The target is Addiction module toxin, RelE/StbE family.

Target sequence: MSYYNVEMTEKAKKQLLKMDSRTQIFILNYLKNTIEKLENPRSQGKLLRGKYKGSWRYRVGNYRLLATINDKKVLIYVFEIGHRREVYR

Starting nanobody, numbered sequentially along the chain: EVQLVESGGGLVQPGGSLRLSCAASGFTFGDYVMSWVRQAPGKGLEWVATIPSILNITDYVDSVKGRFTISRDNAKKSLYLQMNSLRAEDTAVYYCARIALGGNTPDYRGQGTLVTVSS

The predicted pose of the binder on its target:
Amino acid sequence: MSYYNVEMTEKAKKQLLKMDSRTQIFILNYLKNTIEKLENPRSQGKLLRGKYKGSWRYRVGNYRLLATINDKKVLIYVFEIGHRREVYR
Amino acid sequence: EVQLVESGGGLVQPGGSLRLSCAASGFTFGDYVMSWVRQAPGKGLEWVATIPSILNITDYVDSVKGRFTISRDNAKKSLYLQMNSLRAEDTAVYYCARIALGGNTPDYRGQGTLVTVSS
Repeated sequence: MSYYNVEMTEKAKKQLLKMDSRTQIFILNYLKNTIEKLENPRSQGKLLRGKYKGSWRYRVGNYRLLATINDKKVLIYVFEIGHRREVYR
Repeated sequence: EVQLVESGGGLVQPGGSLRLSCAASGFTFGDYVMSWVRQAPGKGLEWVATIPSILNITDYVDSVKGRFTISRDNAKKSLYLQMNSLRAEDTAVYYCARIALGGNTPDYRGQGTLVTVSS
């Protein structure tokens, strides 16, 4: 079993850095202490269909983290962060 | 009490490099988003770079991308700015800033360190 590293696209980084700093740290701690510690990166979250077909969604508090999981690079690549009610409407 | 002490500024020729440091004390450094901001003579404060506490997530103002690198060492309670390919327009007082937990704006900054880029 391998632990996957988390990286973020420039879009996702900008989304994160616009949030208040308590929320930034909350999301980053989840990525570091929960997601990067998963032996199976797919043991949490859900596979997406439709627009984001093939991508993965993690959830922390009121936020959704959309990612691609690259098994060859052992990498979870977060490309979008959103509040469950605000960002997608 | 929160203290942020910047160092490493000086006079440098265009194209040169400097490394700024910030020593933090009086708070749990690893719990805070940190930034560098600067103030050119006669100008307002300009955000330069931000680094949250972990995962090497960084962002920069466009004018310094590719030339400046923000980093931190949470064990040493230190923030850094490596500045390469310096230009005259980079002349400013540079401040280490701690970002307030309930917002996205500084709640503390240090006294600053002067960087002068001149031929």

All structures and binding effects described here are predicted by computation, and none is measured.

## Position 33

Problem: What happens if CDR1 takes the substitution V33→H?

Solution: The mutant is a poorer predicted binder than the start. Valine rests against target S21, Q24 and I25, whereas the histidine mutant cannot be placed reliably. A larger, more polar ring may fit this stretch of helix less well.

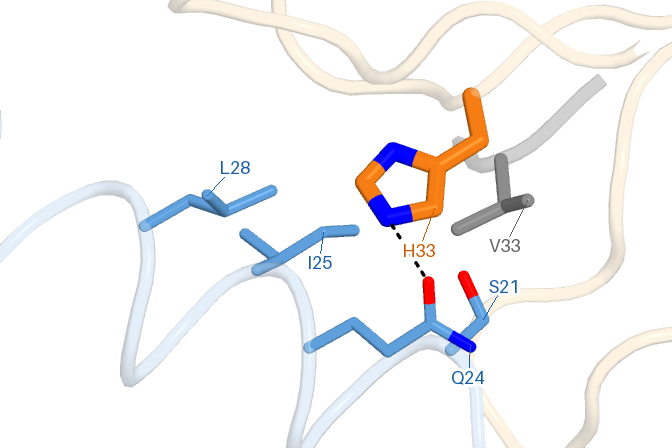
V33→H, with the old side chain gray, the new one orange, and target S21, Q24, I25 and L28 blue. Here and below, any dashes link polar atoms that lie close in one sampled model; the discussion ignores those that don't recur across predictions.

## Position 104

Problem: How does a negative charge in CDR3, N104→E, fare?

Solution: It is expected to hurt. Asparagine hydrogen-bonds to the backbone of target L17. The mutant's geometry is uncertain, but glutamate lacks the amide's hydrogen-bond donor, which could explain the loss.

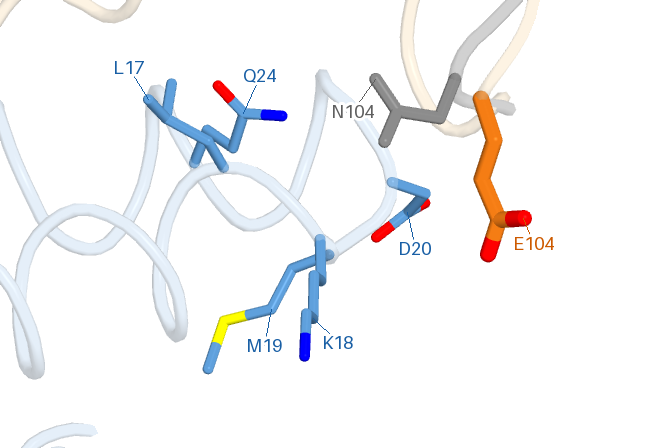
N104→E overlaid on the earlier pose, near target L17, K18, M19, D20 and Q24.

## Position 101

Problem: What does an aromatic ring in CDR3, L101→Y, do?

Solution: The calculation disfavors it, so the start remains the running best. Binder L101 uses its backbone to hydrogen-bond with target S21 and R22. Tyrosine's bulk might displace that backbone, though no dependable model of the mutant complex shows this.

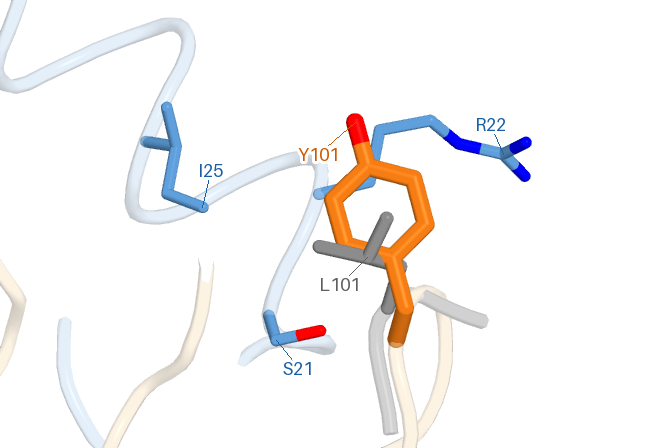
L101→Y beside target S21, R22 and I25.

## Position 52

Problem: What follows from P52→T in CDR2?

Solution: This mutant is a far better predicted binder and becomes the running best. Proline lies against target L17 and L28, and threonine keeps only L28. Meanwhile binder I54 gains target N29, binder V33 loses target I25, and binder L55 loses target L31. These contacts do not explain so large a gain; perhaps removing proline's backbone constraint lets the loop settle more comfortably. T52 is carried forward.

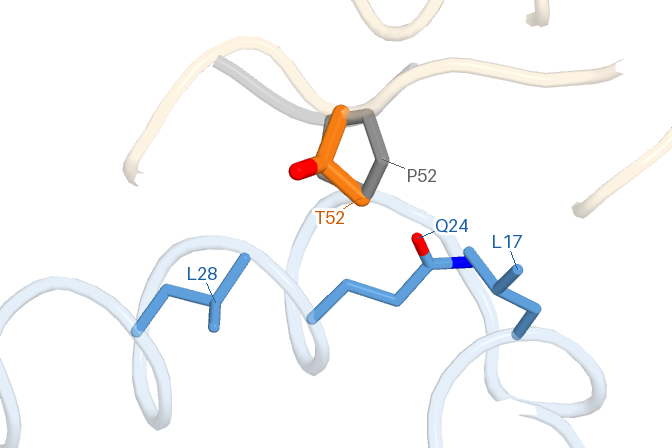
P52→T with target L17, Q24 and L28.

## Position 103

Problem: What if a CDR3 glycine acquires a small polar side chain, G103→S?

Solution: It underperforms the running best by a wide margin in silico. Glycine makes a backbone-to-backbone hydrogen bond with target S21, while the serine mutant has no trustworthy placement. Such a close approach may leave no room for a side chain.

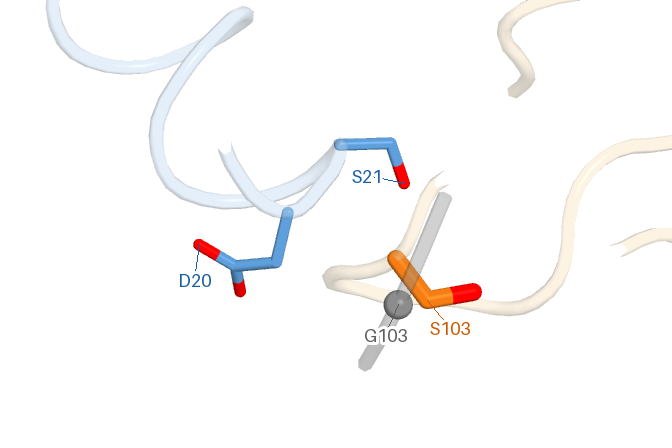
G103→S superimposed on the earlier pose, beside target D20 and S21.

## Position 101 again

Problem: How does L101→F, a ring without tyrosine's hydroxyl, compare with the running best?

Solution: It is disfavored by the calculation. Phenylalanine leans on target R22 and I25, replacing leucine's backbone hydrogen bonds to S21 and R22. The backbone of binder G102 picks up a bond to target S21, but binder D59 loses its salt bridge to target K14. The ring seems to cost more in polar contacts than it returns in packing.

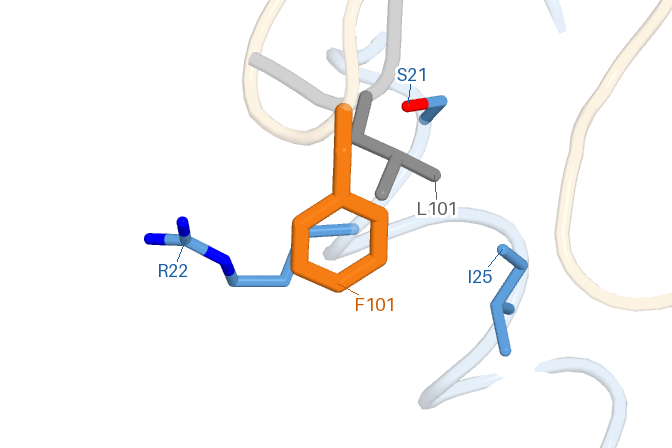
L101→F near target S21, R22 and I25.

## Position 57

Problem: Does moving a side-chain branch in CDR2, I57→L, matter?

Solution: Yes, it is expected to hurt. In the running best, isoleucine touches target M8, K13, L16 and L28, and leucine retains only M8 and K13. Since the isomers share size and hydrophobic character, shape is the likely difference.

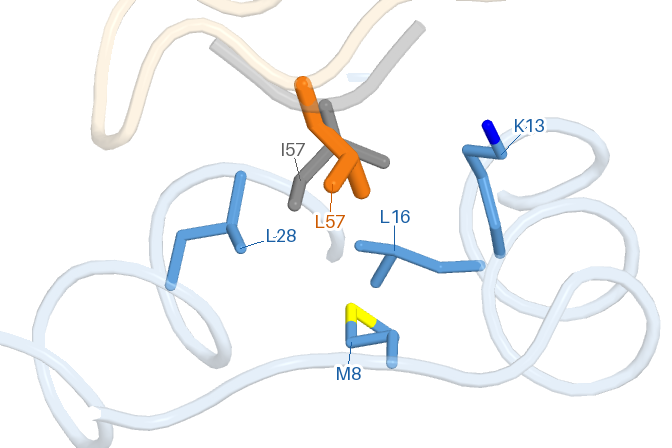
I57→L among target M8, K13, L16 and L28.

## Position 100

Problem: What comes of adding a hydroxyl in CDR3 with A100→S?

Solution: Predicted binding is about the same, and the running best keeps alanine. Its backbone hydrogen bond to target S21 gives way to a glancing contact from serine, and binder L101 also loses its backbone bond to S21. These particular bonds appear dispensable.

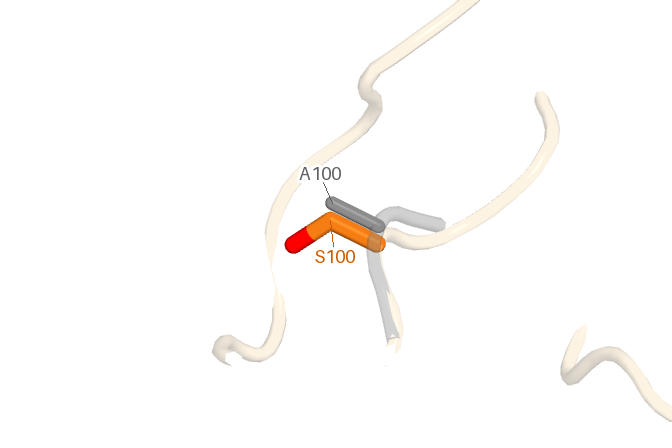
A100→S, with no target residue near enough to draw.

## Position 57 again

Problem: How does an unbranched, flexible side chain, I57→M, perform?

Solution: The mutant is a far poorer predicted binder. Isoleucine's fit against target M8, K13, L16 and L28 gives way to an uncertain arrangement. Together with leucine, this suggests that hydrophobicity alone is not enough for this patch.

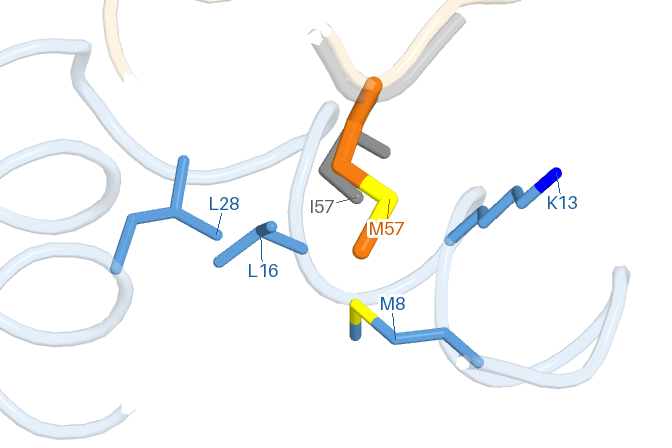
I57→M with target M8, K13, L16 and L28.

## Position 99

Problem: What is the effect of I99→Y in CDR3?

Solution: The calculation strongly disfavors it. Isoleucine only grazes target S21, and the mutant yields no reliable complex, so the contacts leave the result unexplained. Binder I99 may help support its own loop.

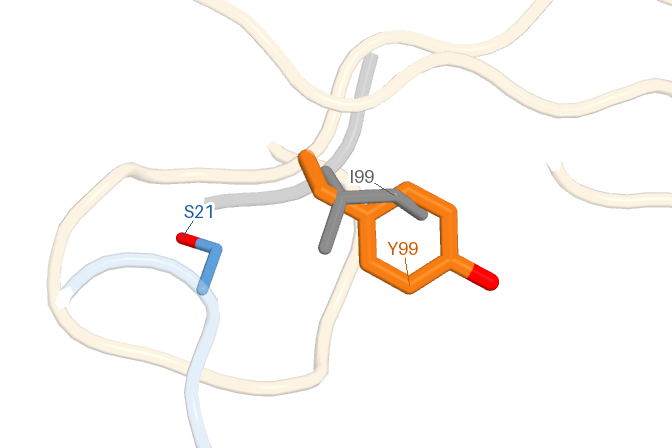
I99→Y beside target S21.

## Position 103 again

Problem: What about adding just a methyl group, G103→A?

Solution: This is expected to hurt greatly. Glycine's backbone bond to target S21 can no longer be assessed, because the mutant's placement is doubtful. Alanine has no hydroxyl, so polarity is unlikely to be the whole reason for serine's result.

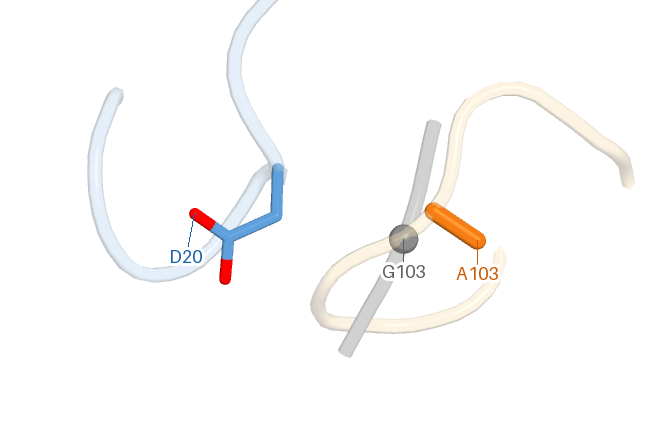
G103→A laid over the earlier pose, next to target D20.

## Position 55

Problem: How does a much larger hydrophobic residue in CDR2, L55→W, fare?

Solution: It underperforms in silico. Leucine contacts target L28 and K32; tryptophan keeps these and reaches V6, L31 and E36. Binder I57 trades target L16 for L17, and binder D59 is no longer near the like charge of target E10. The contacts do not readily explain the decline, a reminder that touching more surface need not improve a design.

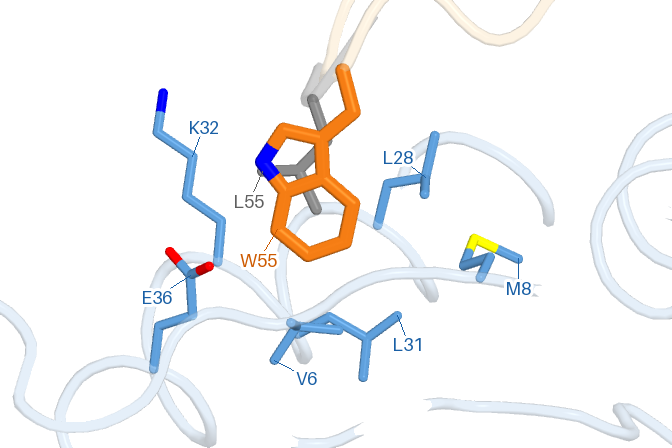
L55→W among target V6, M8, L28, L31, K32 and E36.

## Position 54

Problem: What does the neighboring substitution I54→Y do?

Solution: It gives a much poorer predicted binder. Isoleucine sits along the target helix at L28, N29 and K32, while no convincing binding mode emerges with tyrosine. The long, rigid ring may not fit where a compact side chain does.

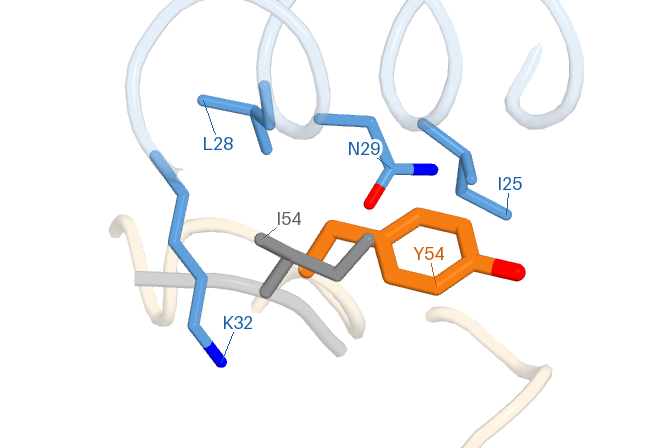
I54→Y overlaid on the earlier pose, with target I25, L28, N29 and K32.

## A charge at position 103

Problem: How does G103→E compare with the running best?

Solution: It is heavily disfavored by the calculation. Glycine bonds to the backbone of target S21, but the mutant's contacts are unresolved. Repulsion from nearby target D20 could contribute, yet neutral serine and alanine also fare far worse than glycine. Limited space, or a backbone shape that needs glycine, would fit all three.

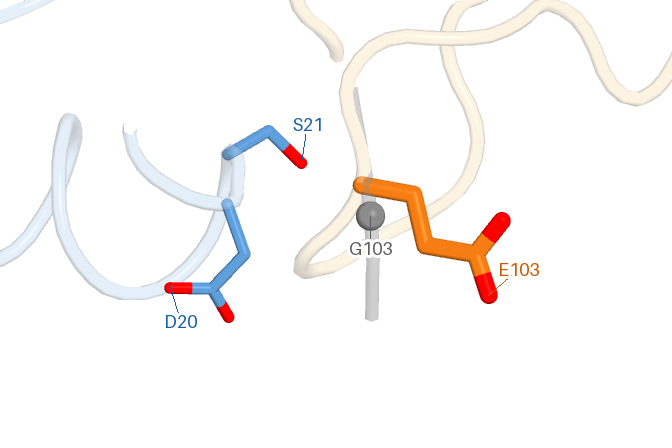
G103→E superimposed on the earlier pose, near target D20 and S21.

## Position 53

Problem: What happens when S53→P puts a proline into CDR2?

Solution: The mutant outperforms the running best in silico and takes its place, carrying both T52 and P53 forward. Serine scarcely reaches target I25, whereas proline packs against it, although binder I57 loses target L28. The nonpolar ring plausibly suits I25 better than a hydroxyl does, and it may also steady the loop.

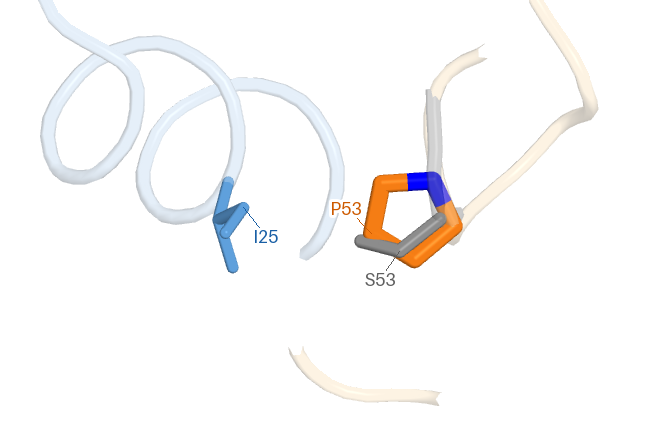
S53→P beside target I25.

## Position 52 again

Problem: What if T52→I keeps the branching but removes the hydroxyl?

Solution: It is expected to hurt severely, and threonine stays. Threonine contacts target L28, while isoleucine also reaches L16, L17 and Q24. Binder I54 gains target I25, and binder I57 trades target L16 for L28. However, binder L55 loses target L28, and binder N104 loses its hydrogen bond to the backbone of target L17. The larger residue may wedge its neighbors out of position.

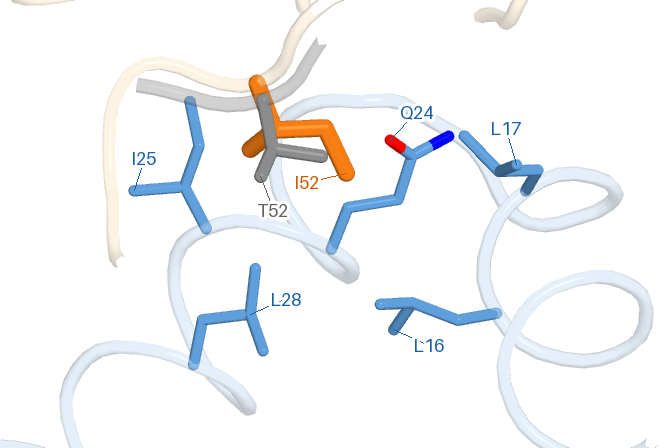
T52→I among target L16, L17, Q24, I25 and L28.

## What this target wants

The overall best carries P52→T and S53→P. It is a far better predicted binder than the start, and its interface is modelled with moderate confidence.

Final sequence: EVQLVESGGGLVQPGGSLRLSCAASGFTFGDYVMSWVRQAPGKGLEWVATITPILNITDYVDSVKGRFTISRDNAKKSLYLQMNSLRAEDTAVYYCARIALGGNTPDYRGQGTLVTVSS

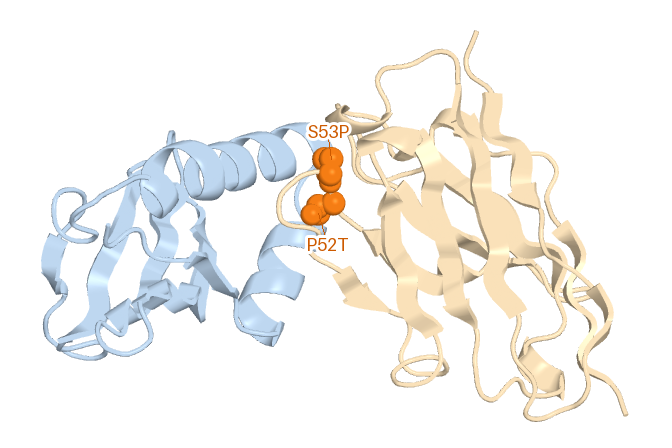
The final complex, with the target pale blue, the binder pale orange, and the side chains from P52→T and S53→P as orange spheres.

The predictions favor a CDR2 that fits compact side chains against the target's helices. Binder T52 meets target L28, binder P53 meets I25, and the aliphatic binder residues I54 and L55 cover L28 and K32. Binder position 57 prefers isoleucine against target M8, K13 and L16. Binder D59 forms a salt bridge with target K14 despite lying near E10, though no mutant tests it directly.

In CDR3, the predictions favor preserving hydrogen bonds to the target's backbone: binder L101 to R22, G103 to S21, and N104 to L17 and K18. That means keeping leucine, glycine and a neutral amide at those positions.

They disfavor every side chain tried at binder position 103, glutamate at 104, histidine at 33, isoleucine at 52, leucine or methionine at 57, and the aromatic residues tried at 54, 55, 99 and 101. Proline is favored at 53 but far poorer than threonine at 52, which suggests that local fit and loop shape matter more here than added contact.